# Antibody Fv substitutions against an ArsD family protein

The target was an arsenic metallochaperone ArsD family protein from Rhodocyclales: MEKSVKKIQVFDSAQPTGSGADAGNLAVFADDLAWVAQQGYVVERFNHGLQPLAFAGNPIVKRELDSAGEAALPLIVLNGELALSGRYPNRDELARWMNGAPVPASECCSGGRCC

Starting Fv, numbered sequentially along each chain: VH: QVQLQESGPGLVQPSQSLSITCTVSGFSLASFAFHWVRQSPGKGLEWLGVIYSFDSLQYNAAFISRLSISKDNSKSQVFFKMNSLQTNDTAIYFCVRGGESSSNPEYWGQGTLVTVSA VL: DVLMTQTPLSLPVSLGDQASISCRSSQTLLHRNGNNYLEWYLQKPGQSPKLLIYKASNRASGVPDRFSGSGSGTDFTLKISRVEAADLGVYYCFQRLSNPATFGGGTKLEIK

All structures and binding effects were computed, not measured.

## 1. Heavy-chain S103→T

This CDR-H3 substitution was predicted to be advantageous. Serine had hydrogen-bonded to target D31 through both backbone and side chain. Threonine preserved that arrangement and also rested against target A30 in the same helix, probably thanks to its extra methyl group. The mutant became the parent sequence.

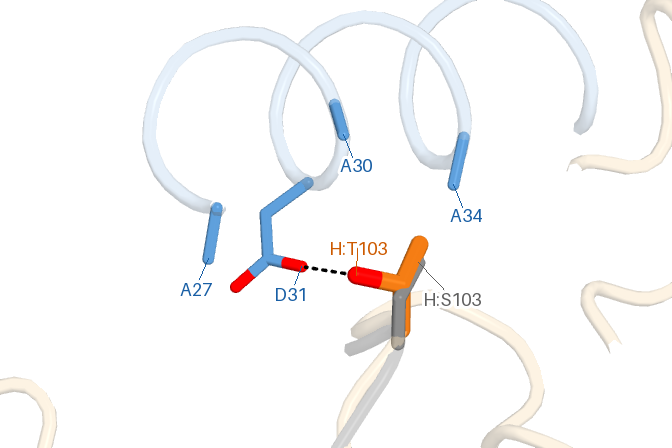
Heavy-chain S103→T beside target A30 and D31, with the old side chain gray, the new one orange and target residues blue. Throughout, dashed lines are the polar contacts of just the one model drawn; the description keeps to bonds found in a majority of the models.

## 2. Heavy-chain S101→G

Glycine at this CDR-H3 position was predicted to be tolerated, with no clear gain. Like serine, it only grazed target D31, A34, W35 and Q38, so the hydroxyl apparently contributed little. The parent sequence was retained.

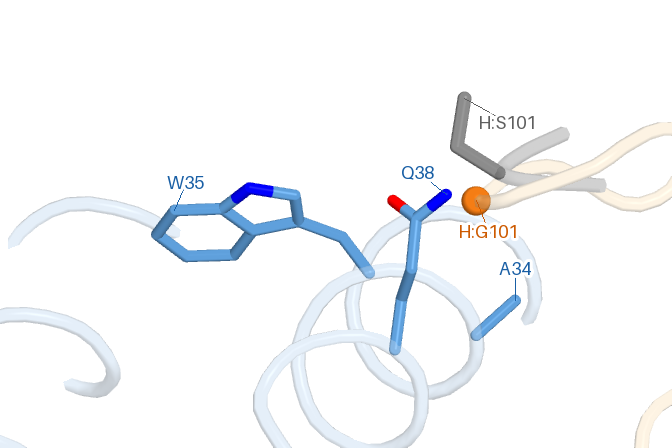
Heavy-chain S101→G near target A34, W35 and Q38.

## 3. Light-chain R32→G

The modelled interface was essentially unchanged by this CDR-L1 substitution, which was not adopted. Arginine had formed a salt bridge with D22 in a target loop, whereas glycine made no lasting contact. The charge pair seemed dispensable, as those exposed to water often are.

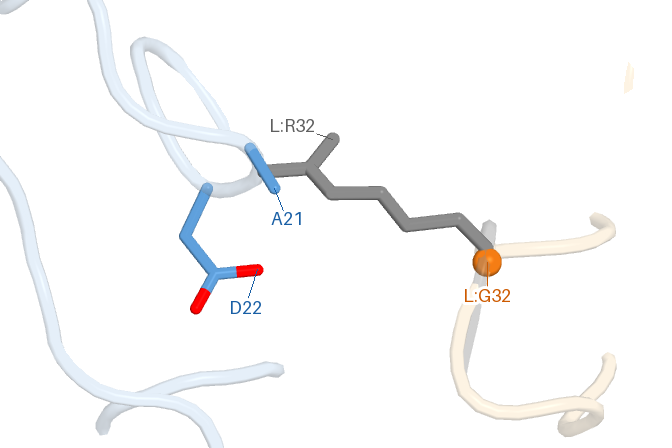
Light-chain R32→G near target A21 and D22.

## 4. Heavy-chain F54→I

With isoleucine in this CDR-H2 position, the modelled interface deteriorated. Phenylalanine had lain against target L33 and the strand residues V43 and R45, but isoleucine reached only R45. The shorter, branched side chain was probably unable to cover the same surface as the ring, and F54 stayed.

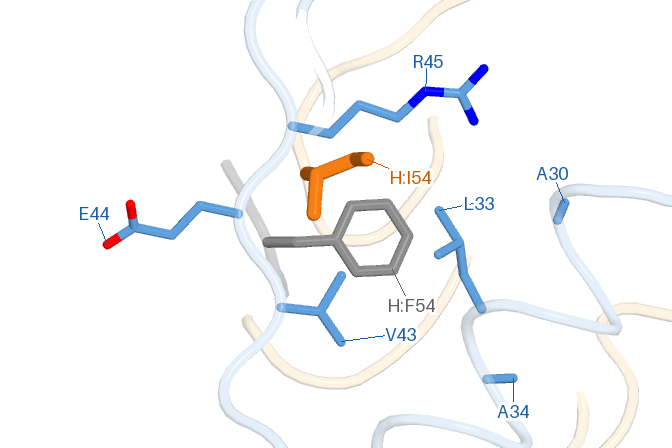
Heavy-chain F54→I among target L33, V43 and R45.

## 5. Heavy-chain T103→R

This substitution was predicted to be severely damaging and was rejected. Threonine had fitted against target A30 and hydrogen-bonded to D31, while the mutant could not be placed reliably on the target. Although arginine can pair with aspartate, it was probably too long for this site.

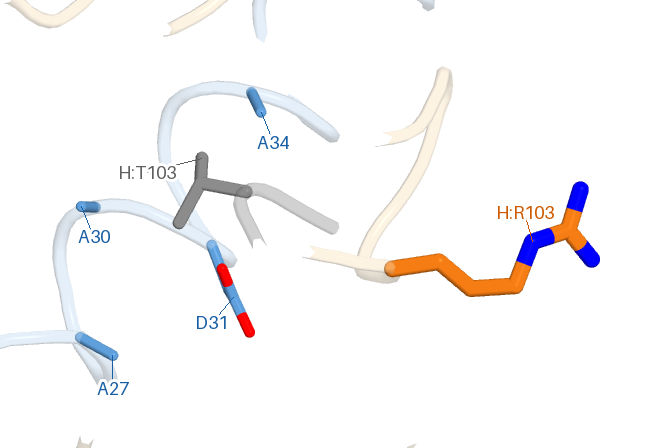
Heavy-chain T103→R, overlaid on the parent's pose, beside target A30 and D31.

## 6. Heavy-chain Q58→R, S102→A and T103→S

Together, these substitutions made the modelled interface deteriorate sharply, and none was kept. In CDR-H2, R58 preserved glutamine's contact with target L26 and hydrogen-bonded to the backbone of target P16, but brought a positive charge close to target R45. In CDR-H3, A102 gave up serine's hydrogen bond to target D31, while S103 lost target A30 and held D31 through its backbone alone. Repulsion and a looser hold on the helix could both have contributed.

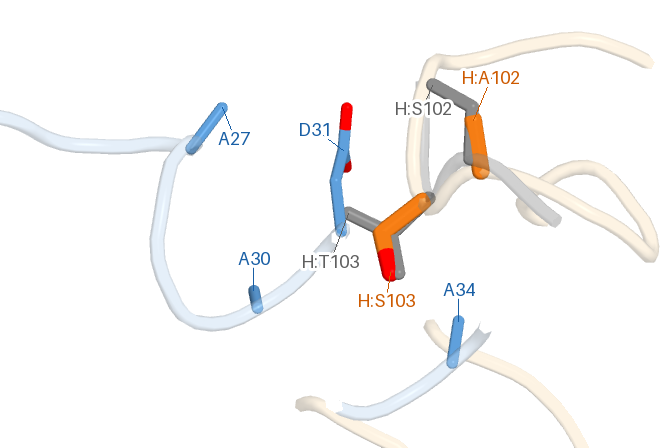
Heavy-chain T103→S and S102→A near target A30 and D31.

## 7. Light-chain N99→K

The modelled interface improved with lysine at this CDR-L3 position. Asparagine had touched target T17 and L26, and lysine kept only L26. Elsewhere, light-chain H31 gained a hydrogen bond to target D22. The benefit may have been indirect, since the lysine's own contacts did not explain it. This mutant became the parent sequence.

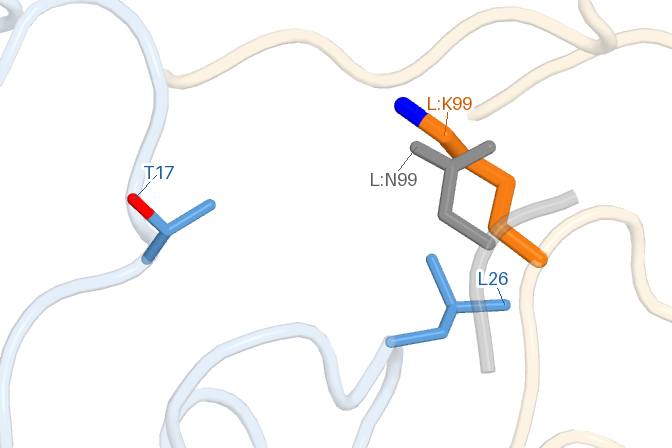
Light-chain N99→K near target T17 and L26.

## 8. Heavy-chain T103→S

Restoring serine on its own was predicted to be highly damaging. The backbone hydrogen bond to target D31 survived, but the side-chain bond and the contact with target A30 disappeared. This suggested that threonine's methyl both filled space and helped orient the hydroxyl, and that this substitution could account for much of the loss in mutant 6. T103 was retained.

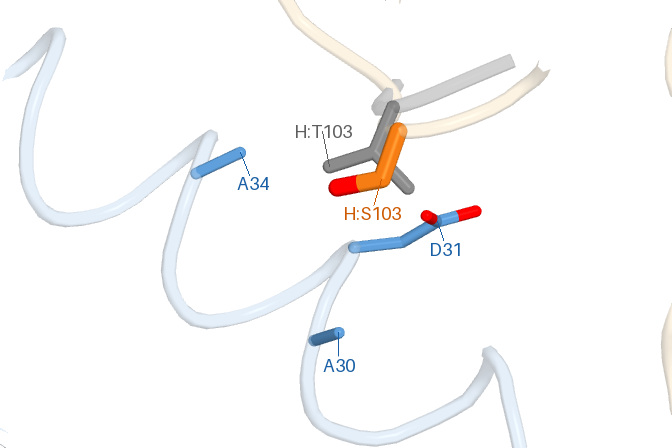
Heavy-chain T103→S beside target A30, D31 and A34.

## 9. Light-chain A101→P

Proline in this CDR-L3 position was predicted to be damaging and was not kept. Alanine had merely brushed target L26, and proline had no stable contact. Heavy-chain W47 also lost its contact with L26, Y52 its hydrogen bond to the L26 backbone, and F54 its contact with target A30. The rigid proline may have altered the loop and shifted the Fv on the target.

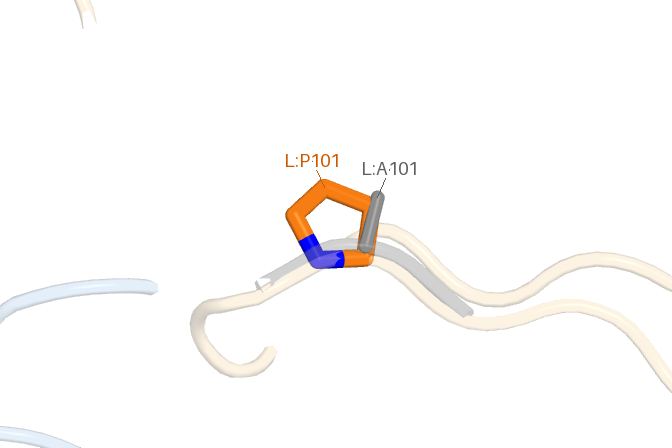
Light-chain A101→P, with the parent overlaid on the mutant's pose and no target residue near enough to draw.

## 10. Heavy-chain S101→I and T103→S, light-chain A101→P

The modelled interface deteriorated greatly under this combination, which was discarded. In the parent sequence, heavy-chain T103 had engaged target A30 and D31, heavy-chain S101 had skimmed the helix and target R91, and light-chain A101 had grazed target L26. The mutant had no dependable binding arrangement. Because T103→S and A101→P were each unfavorable alone, the effect of isoleucine remained unknown.

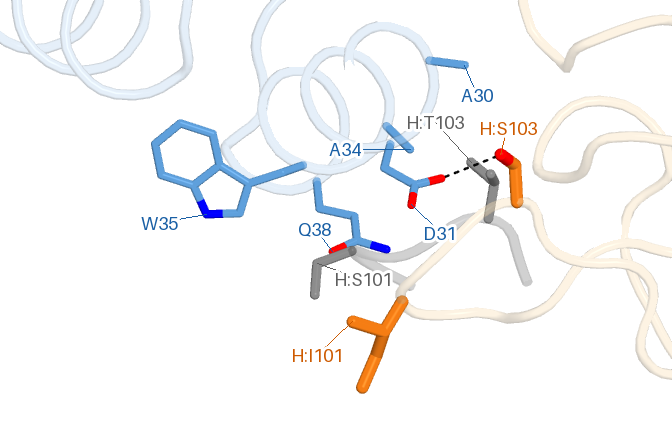
Heavy-chain T103→S and S101→I near target A30, D31, A34, W35 and Q38.

## 11. Heavy-chain T103→D

Aspartate here was predicted to be severely damaging, so threonine stayed. In place of threonine's contacts with target A30 and D31, no convincing complex emerged. A carboxylate would probably repel D31, and it could offer neither a hydroxyl donor nor a methyl for A30.

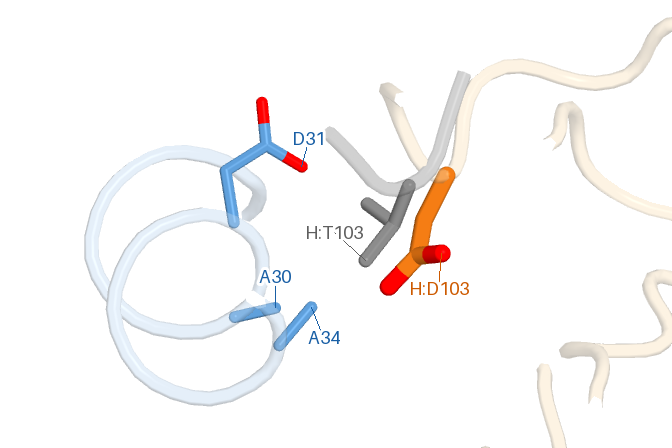
Heavy-chain T103→D beside target A30 and D31.

## 12. Heavy-chain Y52→T

This CDR-H2 substitution caused a steep deterioration of the modelled interface and was rejected. Tyrosine had hydrogen-bonded to the backbone of target L26 and leaned on target A30. Threonine made no persistent contact, and heavy-chain F54 lost A30 as well. Threonine's hydroxyl presumably could not reach the helix from so short a side chain.

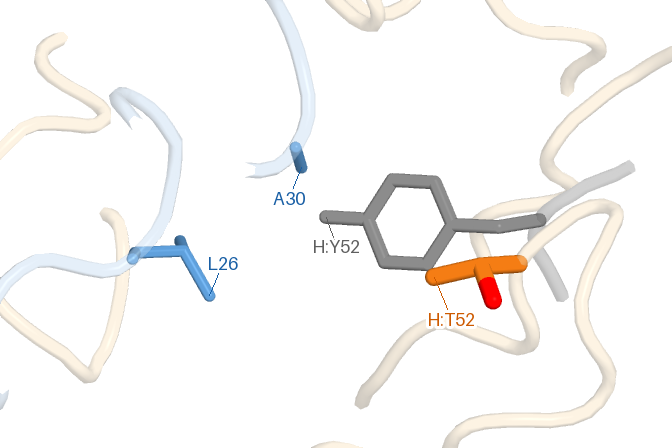
Heavy-chain Y52→T near target L26 and A30.

## 13. Light-chain H31→Y

Tyrosine at this CDR-L1 position was predicted to be damaging. Histidine had hydrogen-bonded to the target loop residues D22 and N25 and touched target V28. Tyrosine lay against N25 and V28 without those bonds, and the heavy-chain contacts lost in mutant 9 disappeared again. The larger ring may have displaced the Fv, and H31 was kept.

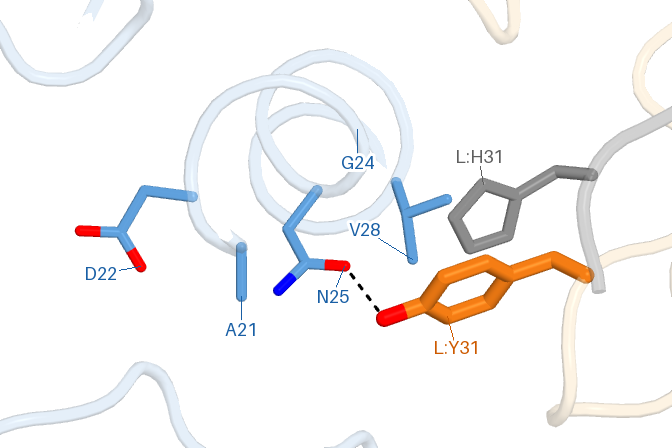
Light-chain H31→Y near target D22, N25 and V28.

## 14. Heavy-chain Y52→A

The modelled interface deteriorated with alanine, and the parent sequence stood. As with threonine, tyrosine's contacts with target L26 and A30 vanished, along with that between heavy-chain F54 and A30. Both mutants pointed to a need for the ring's reach, although the contacts did not explain why alanine cost less.

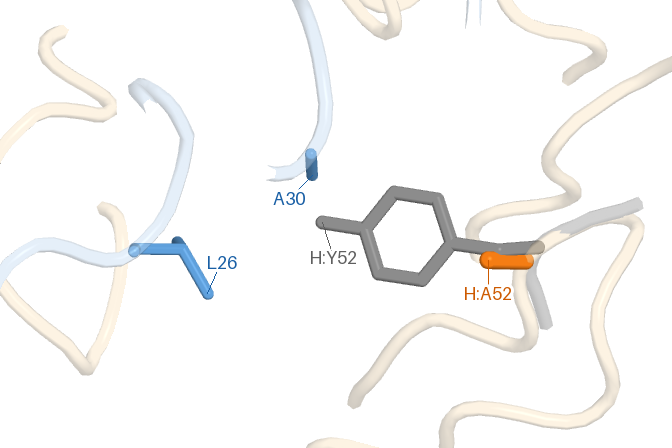
Heavy-chain Y52→A near target L26 and A30.

## 15. Light-chain R96→N

This CDR-L3 substitution was predicted to be highly damaging and was not adopted. Arginine had rested on target A27 and formed a salt bridge with target D31, whereas the mutant's position on the target was uncertain. Shorter and neutral, asparagine could not supply that charge pair, which appeared far more important than the one at target D22.

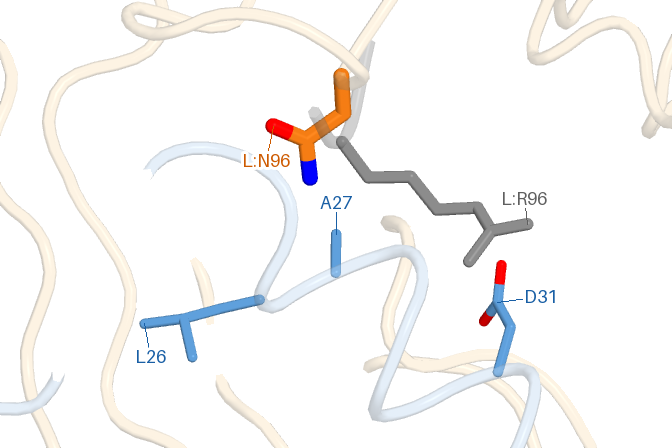
Light-chain R96→N near target L26, A27 and D31.

## 16. Light-chain Y37→S

With serine in this CDR-L1 position, the modelled interface deteriorated drastically. Tyrosine had covered target A27 and V28, and without it no reliable complex was obtained. A small polar residue probably left this nonpolar patch of helix unsupported. Y37 remained.

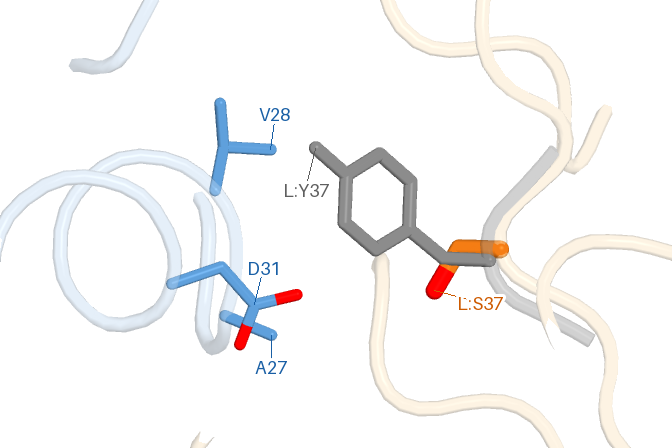
Light-chain Y37→S, overlaid on the parent's pose, near target A27, V28 and D31.

## 17. Heavy-chain S56→V and S102→A, light-chain K99→N

This combination was predicted to be advantageous and was carried forward. In CDR-H2, V56 settled against target R45, which serine had only grazed, plausibly using the arginine's aliphatic stem. Heavy-chain A102 gave up the hydrogen bond to target D31, and light-chain N99 traded contact with target L26 for a slight touch on G24.

Heavy-chain Y52 now lay against L26 instead of hydrogen-bonding to its backbone, F54 gained target E44 and lost A30, and W47 lost L26. Similar losses had accompanied mutants 9 and 13, so they probably did not explain those outcomes by themselves. No single substitution could be credited with the gain.

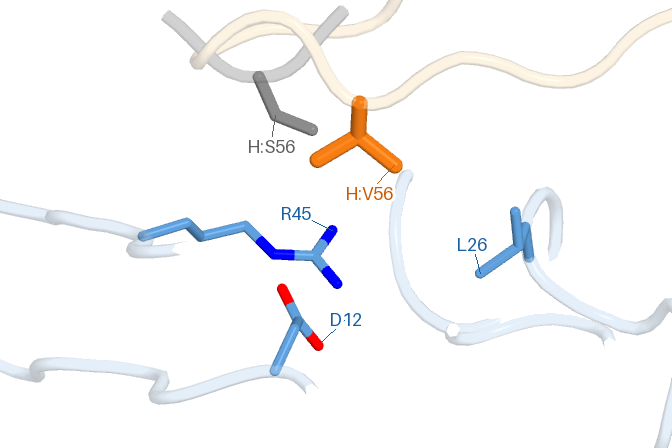
Heavy-chain S56→V near target D12, L26 and R45.

## What the predictions favored

Mutant 17 was the best design, with a confidently modelled interface and predicted binding far better than at the start. It differed from the starting Fv only by heavy-chain S56→V, S102→A and S103→T.

Final sequence: VH: QVQLQESGPGLVQPSQSLSITCTVSGFSLASFAFHWVRQSPGKGLEWLGVIYSFDVLQYNAAFISRLSISKDNSKSQVFFKMNSLQTNDTAIYFCVRGGESATNPEYWGQGTLVTVSA VL: DVLMTQTPLSLPVSLGDQASISCRSSQTLLHRNGNNYLEWYLQKPGQSPKLLIYKASNRASGVPDRFSGSGSGTDFTLKISRVEAADLGVYYCFQRLSNPATFGGGTKLEIK

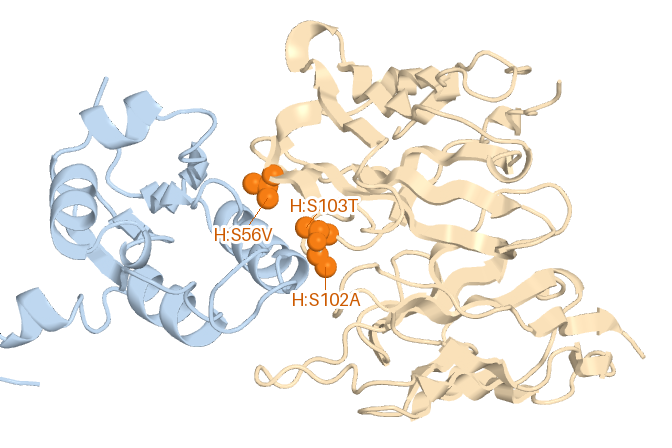
The final complex, with the target pale blue, the Fv pale orange and side chains that differ from the start as orange spheres.

The predictions centered on the target helix around L26 to D31. At D31 they favored a positive partner, light-chain R96, together with heavy-chain T103, whose hydroxyl bonded to D31 while its methyl suited A30. Light-chain K55 also paired with D31 in the final model, but sat near the like-charged target R91 and was never varied.

The nonpolar surfaces favored aromatic rings: heavy-chain Y52 at target L26 and A30, light-chain Y37 at target V28, and heavy-chain F54 along target V43 to R45. Heavy-chain V56 was compatible with that strand, though its own benefit was not isolated. Histidine was preferred to tyrosine at light-chain 31, while the side chains of light-chain R32 and heavy-chain S101 appeared expendable.

The changes to avoid, according to the predictions, were shrinking those aromatic residues, replacing light-chain R96 with a short neutral residue, putting proline at light-chain 101, and exchanging heavy-chain T103 for a smaller, longer or acidic side chain.